# Side-chain edits in a minibinder against a Polaribacter SPOR domain-containing protein

The target was a SPOR domain-containing protein from Polaribacter.

Target sequence: MKNFLFLIFMSFFFINTNSLSAQENENYLKVIAKSLPEQYLKSNSELFYTIQIGAFKNENKILDSVDNIVKTKENNLTKYRLGEFSTYEEAVEYKKMLLSVCNDAFIVPIKNGERIHIREALKLSAIL

Starting binder sequence: ELERYLFKGKSDEERIENLAEVIVQGELSDEELERLVELAAEYMGVEGVDPAEAVRRAKRMLRRYSELSPEELKELIAGFLDDFIPAA

Co-folded model of the target and the binder:
Amino acid sequence: MKNFLFLIFMSFFFINTNSLSAQENENYLKVIAKSLPEQYLKSNSELFYTIQIGAFKNENKILDSVDNIVKTKENNLTKYRLGEFSTYEEAVEYKKMLLSVCNDAFIVPIKNGERIHIREALKLSAIL
Amino acid sequence: ELERYLFKGKSDEERIENLAEVIVQGELSDEELERLVELAAEYMGVEGVDPAEAVRRAKRMLRRYSELSPEELKELIAGFLDDFIPAA
């Protein structure tokens, strides 16, 4: 008899957790993107770091609705990116927030409008 | 011997691209891929990489982006790995 209430409670957790997780991730993404500070919306540097959160052959309706989203056509894909950070460390901190809701988010360095490798970008930053 | 072909004598950028290619091919087990991630990190001189997490996230990307061509998937997985196996 004492285990009956526990079993009902555990079943409730499994059902609610799955549902809330999917909707909460979409909502949190929108909040995190909307909160992006104005100083990180556009960089004046020839080298900056952005966070890529998606890439699709066609436009993604959910990501299109995200505030501050940047869409870029590259290699026949529409790529979705957030922020233009002048330092790697700033990009890392923002990515940490995104990883809670976009676990495939990754940093992409851009130099003079072209993507480069992170190791290359870090070498250039150390010189500058 | 697969690791020698993928990593020996290669640049770090080539190692990441070769690892991404093997992941996209989908012919190796998770355990074999984890070993390759470990070996790539060793060749690159990077410590603290979690191979299971790398494989889990890469395979999640393969499922999320299942509409993409193998070459497009390789580009995305390589970009992820370039960040995940960071410069120390």
């Amino acid at each position: 008899m004492k285990n009956f209430l526990f079993l009902i409670f555990m079943s409730f957790f499994f059902i609610n957790t799955n549902s809330l997780s999917a909707q909460e991730n979409e909502n949190y993404l929108k909040v995190i993107a909307k909160s992006l500070p104005e100083q990180y919306l556009k960089s004046n540097s020839e080298l900056f770091y952005t966070i890529q959160i998606g890439a699709f052959k066609n436009e993604n309706k959910i990501l299109d609705s995200v505030d501050n989203i940047v869409k870029t056509k590259e290699n026949n894909l529409t790529k979705y990116r957030l922020g233009e950070f002048s330092t790697y460390e700033e990009a890392v901190e923002y990515k940490k927030m995104l990883l809670s809701v976009c676990n495939d988010a990754f940093i992409v360095p851009i130099k003079n409008g072209e993507r480069i490798h992170i190791r290359e970008a870090l070498k250039l930053s150390a010189i500058l | 011997e697969l690791e020698r072909y993928l990593f020996k004598g290669k640049s770090d950028e080539e190692r990441i691209e070769n690892l991404a290619e093997v992941i996209v091919q989908g012919e190796l087990s998770d355990e074999e891929l984890e070993r390759l991630v470990e070996l790539a990190a060793e060749y690159m001189g990077v410590e603290g990489v979690d191979p299971a997490e790398a494989v889990r996230r890469a395979k999640r990307m393969l499922r999320r982006y299942s509409e993409l061509s193998p070459e497009e998937l390789k580009e995305l997985i390589a970009g992820f790995l370039d960040d995940f196996i960071p410069a120390a």

All structures and effects described here were computed, and none rests on a binding measurement.

## The binder's fourth and fifth helices

The D83P variant was predicted to bind far worse than its parent, the starting design. In the binder's fifth helix, D83 had formed a salt bridge with target K95, hydrogen-bonded to the backbone of I107 and packed against F106, I107 and I118. Proline only grazed this pocket. It offers neither a charge nor a polar side chain and tends to distort helices, any of which could account for the loss.

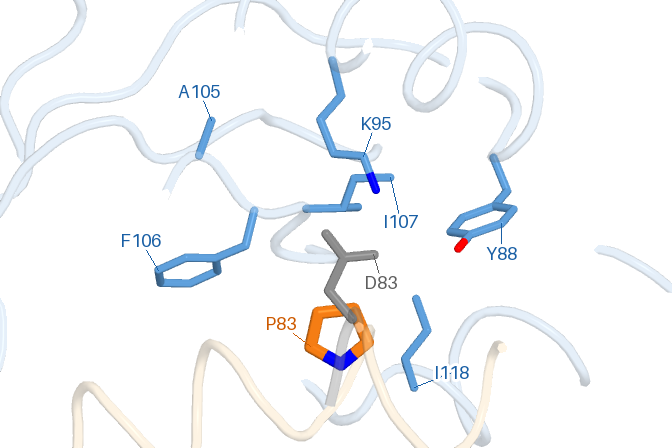
D83P, with the old side chain in gray, the new one in orange and target residues, including K95, F106, I107 and I118, in blue. Here and below, any dashes link polar atoms that lie close in one sampled model; the text goes by what most predictions agree on, which may be fewer bonds.

Y65F, in the binder's fourth helix, also ranked far worse. The tyrosine had rested against target A55 and F56 and hydrogen-bonded to D104. The edit removed only the hydroxyl, suggesting that this group mattered, but the variant had no reliable pose from which to learn why.

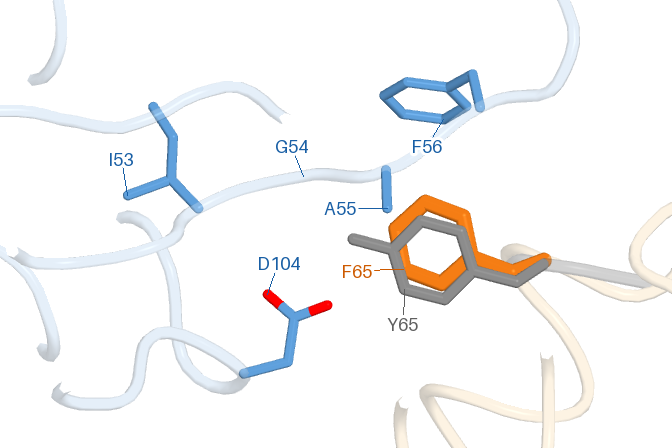
Y65F laid onto the parent's pose, beside target A55, F56 and D104.

With R63K, predicted binding was essentially unchanged. Neither side chain at this fourth-helix position made lasting contact with the target, so exchanging one positive residue for another probably altered little. The edit was not kept.

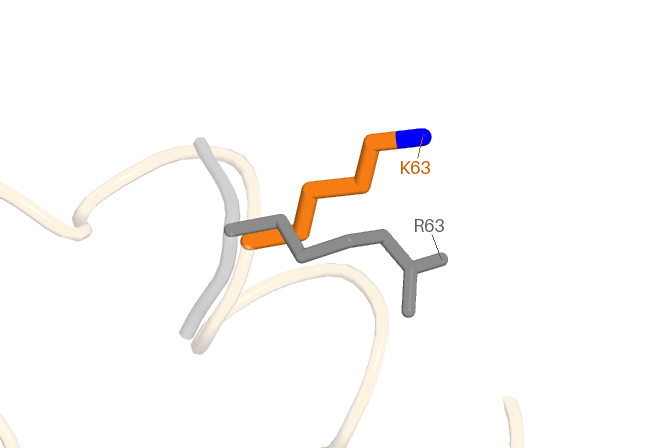
R63K, with no target residue near enough to be drawn.

The D82E variant ranked about level with the parent and was set aside. In the fifth helix, D82 had packed against target H117 and I118 and hydrogen-bonded to the I118 backbone. The longer glutamate preserved that bond and added one to H117, but no longer packed against I118, so gain and loss may have cancelled.

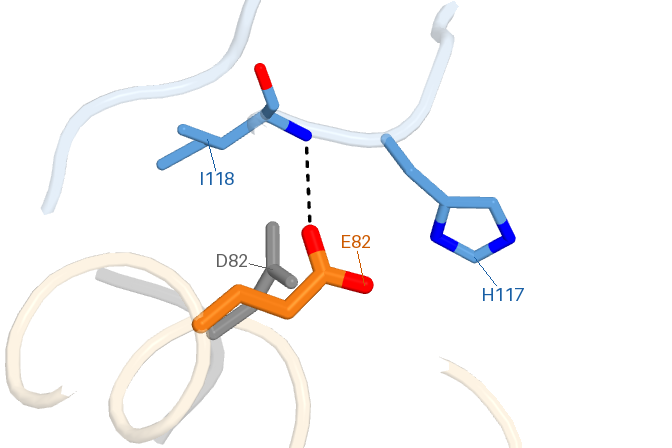
D82E beside target H117 and I118.

D82Y reduced predicted binding sharply, and no dependable pose emerged. A backbone amide such as that of target I118 is a natural partner for a carboxylate, and a bulky, neutral ring was probably a poor substitute.

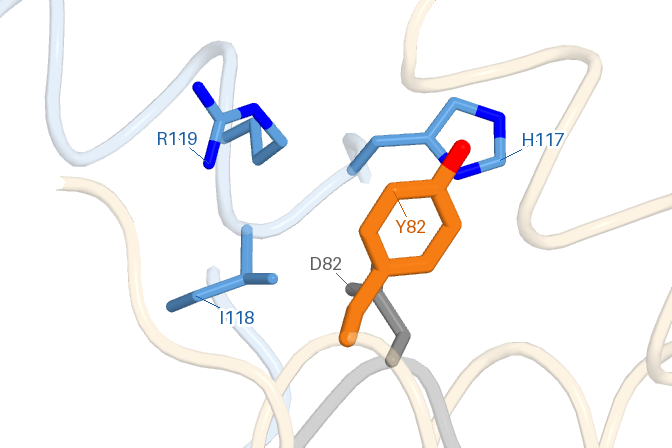
D82Y near target H117, I118 and R119.

The Y65L variant was predicted to bind far worse, again without a trustworthy pose. Leucine lacks both the flat ring that had lain against target A55 and F56 and the hydroxyl that had reached D104. Together with Y65F, this suggested that hydrophobicity alone was insufficient here.

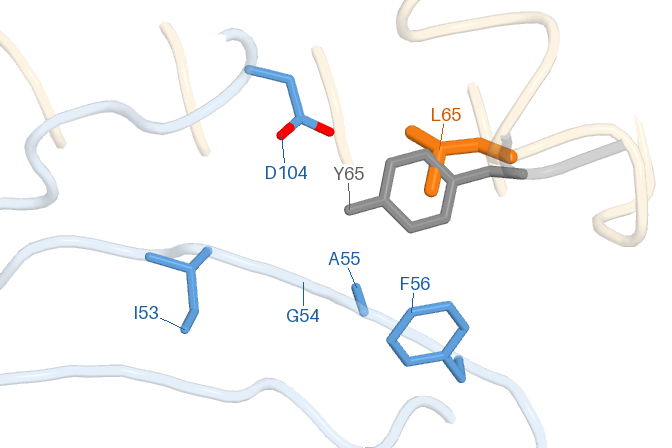
Y65L laid onto the parent's pose, near target A55, F56 and D104.

## The target's strands and their margins

R57Q+L76Y ranked far below the parent. Binder R57, in the fourth helix, had brushed target L99 and N103, and glutamine was similarly peripheral, near N103 and D104. In the fifth helix, L76 had packed against target A55, whereas tyrosine spread across Q52, G54, A55 and F106. Meanwhile, target D104 lost its packing with binder R64 and its hydrogen bond with Y65. The larger ring may have displaced its neighbors, although the two edits could not be separated.

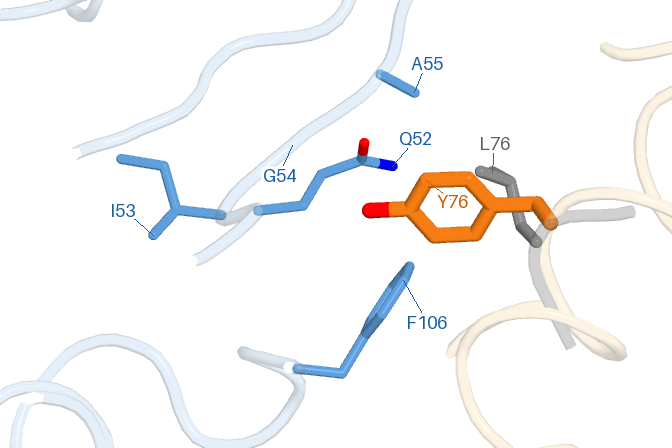
L76Y against target Q52, G54, A55 and F106.

M44F left predicted binding about the same and was not retained. In the binder's third helix, methionine had only skimmed target R119, while phenylalanine packed against it, as aromatic rings often do with arginine. Binder D83 gained a hydrogen bond to target Y88, and binder E75 packed against target N75. The bond from Y65 to target D104 disappeared without a net penalty, casting doubt on it as the explanation for Y65F.

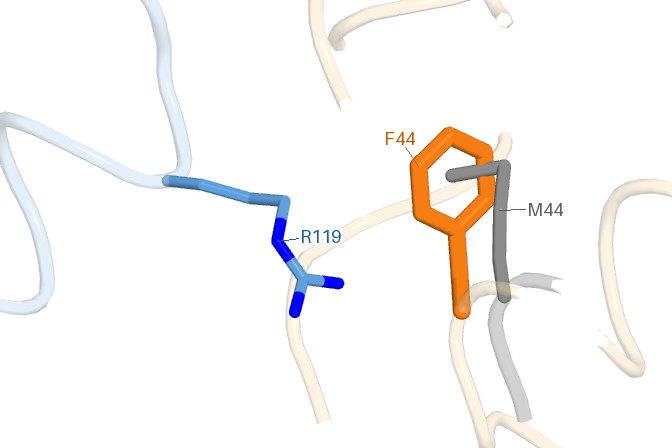
M44F beside target R119.

The E75D+L76H variant was predicted to bind worse. At binder position 75, in the fifth helix, aspartate kept the salt bridges with target K79 and R115 and escaped the like charge of E74, but lost the hydrogen bond to N75. Histidine at 76 packed against target F106 instead of A55. Either the shorter reach of the acid or a polar ring in place of leucine could have been responsible.

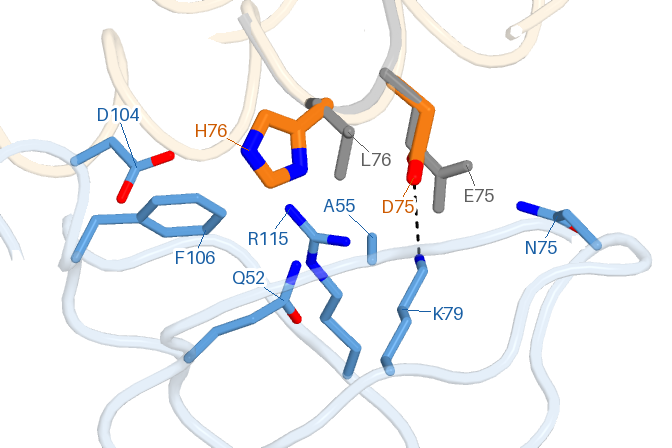
E75D+L76H among target A55, N75, K79, F106 and R115.

For R60F+D82M, predicted binding was greatly reduced. Phenylalanine at binder position 60, in the fourth helix, packed against target N103 and D104 but could not make arginine's hydrogen bond to N103, which now bonded to binder R57. Methionine at 82 still touched target I118 but lost the backbone hydrogen bond and the contact with H117. Both edits replaced polar bonds with nonpolar packing, and their shares of the loss remained unknown.

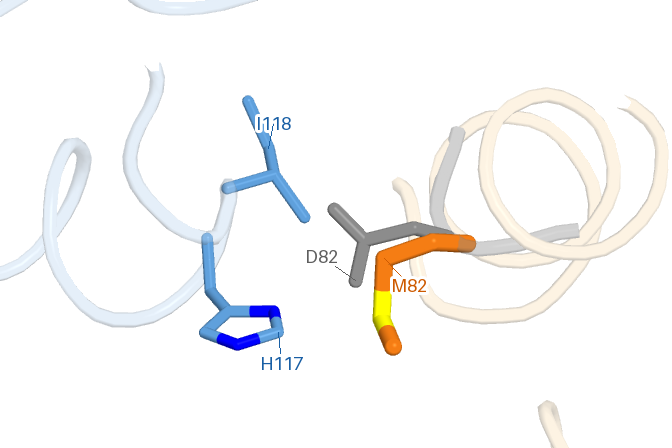
D82M beside target H117 and I118.

G79D ranked far worse. The glycine, in the binder's fifth helix, had made only glancing contact with target F106 and R115, whereas aspartate packed against both and formed a salt bridge with R115. These added contacts did not explain the result. Possibly the helix needed glycine to approach closely, or burying a charge against F106 cost more than the bridge returned.

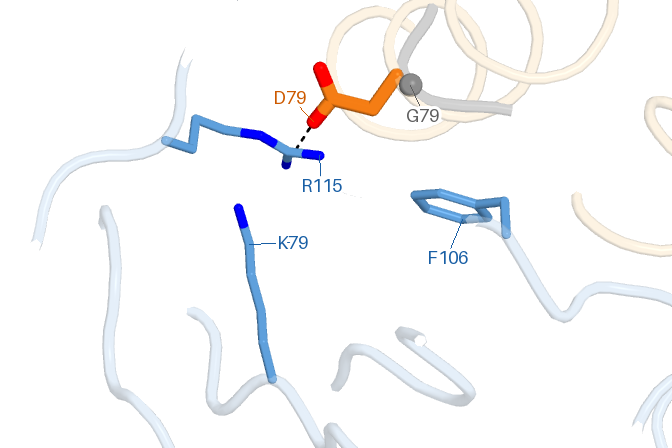
G79D near target K79, F106 and R115.

## Around target Y88 and H117, and across to the strands

The E67D+P86K variant was predicted to bind much worse than the parent. Binder E67, in the loop after the fourth helix, had hydrogen-bonded to the backbone of target K57, and the shorter aspartate scarcely reached that residue. In the fifth helix, P86 had lightly touched target Y88 and R119, while lysine packed against I118 and L122. The lost bond, or a positive charge beside hydrophobic side chains, may have been the cause.

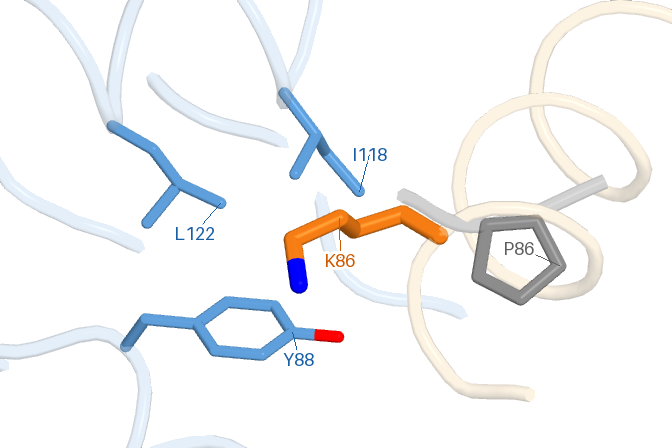
P86K with target Y88, I118 and L122.

Predicted binding was effectively unchanged by E13Q+F80Y, and neither edit was kept. In the binder's second helix, glutamine retained the packing of E13 against target H117 and added a hydrogen bond. In the fifth, tyrosine packed against target F106 as F80 had. Both edits roughly conserved shape, which probably explained their tolerance. The bond from binder Y65 to target D104 again vanished at no evident cost.

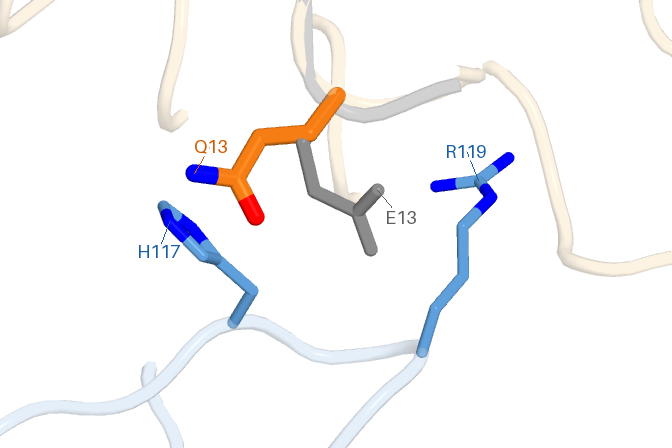
E13Q near target H117 and R119.

D82E+P86A improved predicted binding, and this variant became the parent. Binder E82 hydrogen-bonded to target H117 while keeping the packing and backbone bond with I118. A86 packed against target Y88, which proline had only grazed, and binder D83 gained side-chain and backbone hydrogen bonds to the same tyrosine. Binder E75 also packed against target N75, while Y65 lost its bond to D104. Since D82E alone had been neutral, the gain appeared to need P86A, either by itself or in cooperation with the glutamate. Removing proline may have let the helix end settle against Y88.

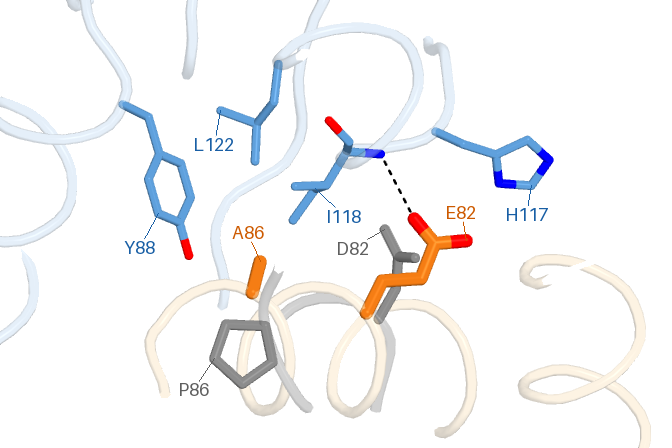
D82E+P86A with target Y88, H117, I118 and L122.

The E13Q+Y65F variant ranked worse than this new parent. Binder Q13 packed against target H117 as the glutamate had, and F65 lay against target G54 as well as A55 and F56. The earlier variants made Y65F the likelier cause, but the contacts did not explain the decline, because the parent already lacked the hydrogen bond to D104.

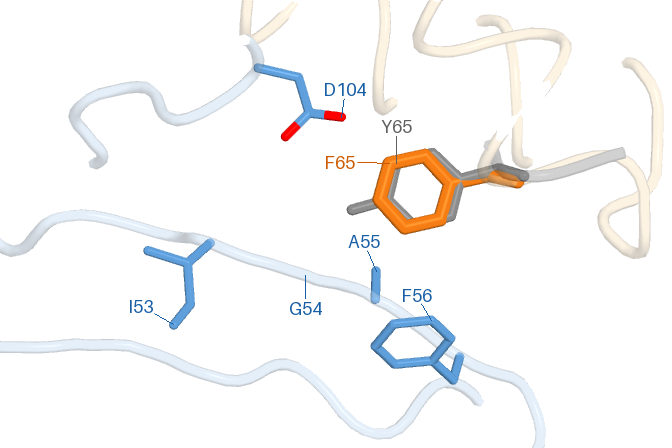
Y65F against target G54, A55 and F56.

With E82H, predicted binding fell steeply and no credible pose was obtained. Histidine removed the carboxylate that had bonded to target H117 and the I118 backbone. Like the tyrosine and methionine variants, it pointed to a need for an acid at binder position 82.

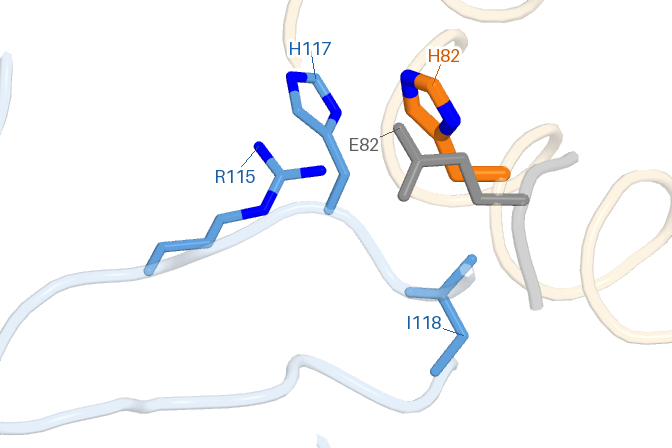
E82H near target R115, H117 and I118.

The A87D variant was predicted to bind better and replaced the parent. At the end of the binder's fifth helix, alanine had contributed only a backbone hydrogen bond to target Y88. Aspartate kept this bond, packed against V92 and formed a salt bridge with K95, the lysine already paired with binder D83. The gain plausibly came from adding a complementary charge without sacrificing an existing contact.

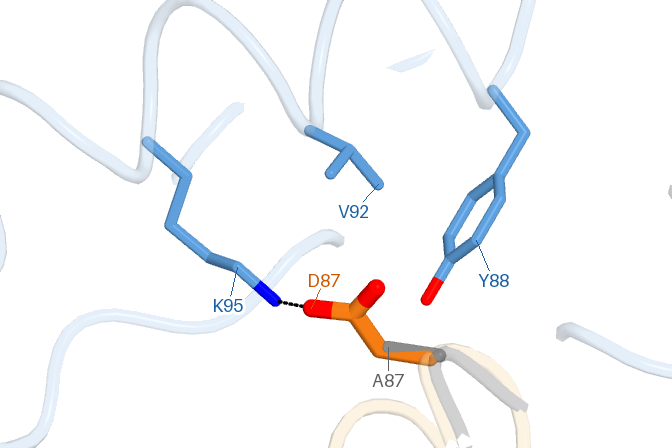
A87D with target Y88, V92 and K95.

L76A+D83E ranked far worse and yielded no reliable pose. Alanine shortened the binder side chain that had packed against target A55. Glutamate kept the charge at binder position 83, but its extra length may have spoiled the fit among target Y88, K95 and the I107 backbone. Either edit could have sufficed.

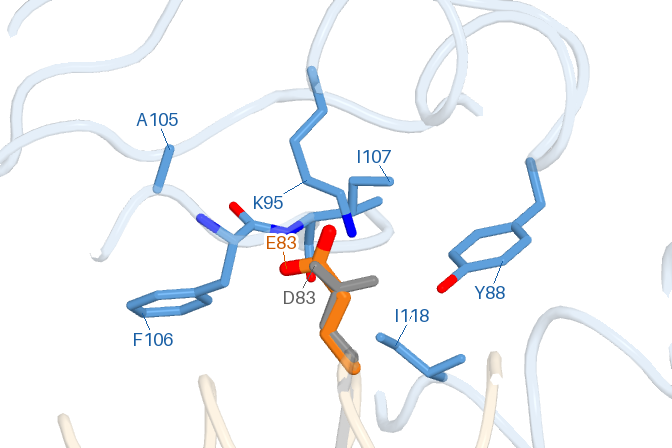
D83E laid onto the parent's pose, among target Y88, K95, F106, I107 and I118.

## The interface as a whole

The best design carried D82E+P86A+A87D. It was predicted to bind far better than the starting design, and its interface was modelled with confidence.

Final binder sequence: ELERYLFKGKSDEERIENLAEVIVQGELSDEELERLVELAAEYMGVEGVDPAEAVRRAKRMLRRYSELSPEELKELIAGFLEDFIADA

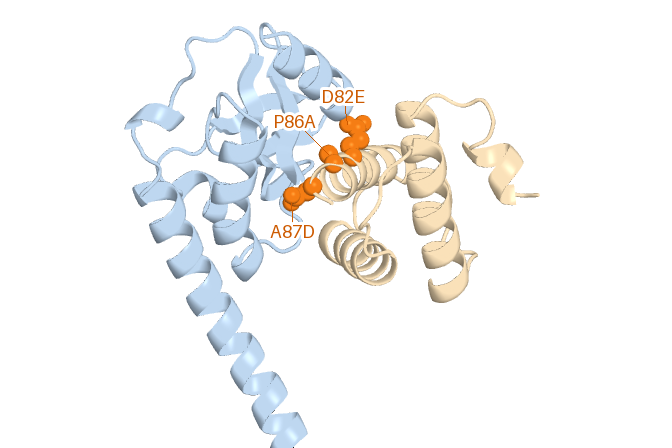
The final complex, with the target in pale blue, the binder in pale orange and the side chains that differ from the start as orange spheres.

The predictions favored an acidic end to the binder's fifth helix: aspartate or glutamate at 82 for the backbone of target I118, aspartate at 83 for Y88, K95 and the I107 backbone, and aspartate at 87 for K95. Alanine at 86, alongside E82, suited target Y88. Over the target's strands, they favored tyrosine at binder position 65 against A55 and F56, glycine at 79, and an aromatic ring at 80 against F106. Leucine at 76 was also worth keeping, though it was changed only in paired edits. Salt bridges from binder D12 to target R119, R64 to D104, E72 to K57, and E75 to K79 and R115 completed the modelled interface, but their individual value was not tested.

The predictions disfavored proline at binder position 83, non-acidic residues at 82, phenylalanine or leucine at 65, and aspartate at 79. Extra contacts alone were a poor guide: the favored edits added to the interface around target Y88, K95 and H117 while leaving the bonds to the I107 and I118 backbones intact.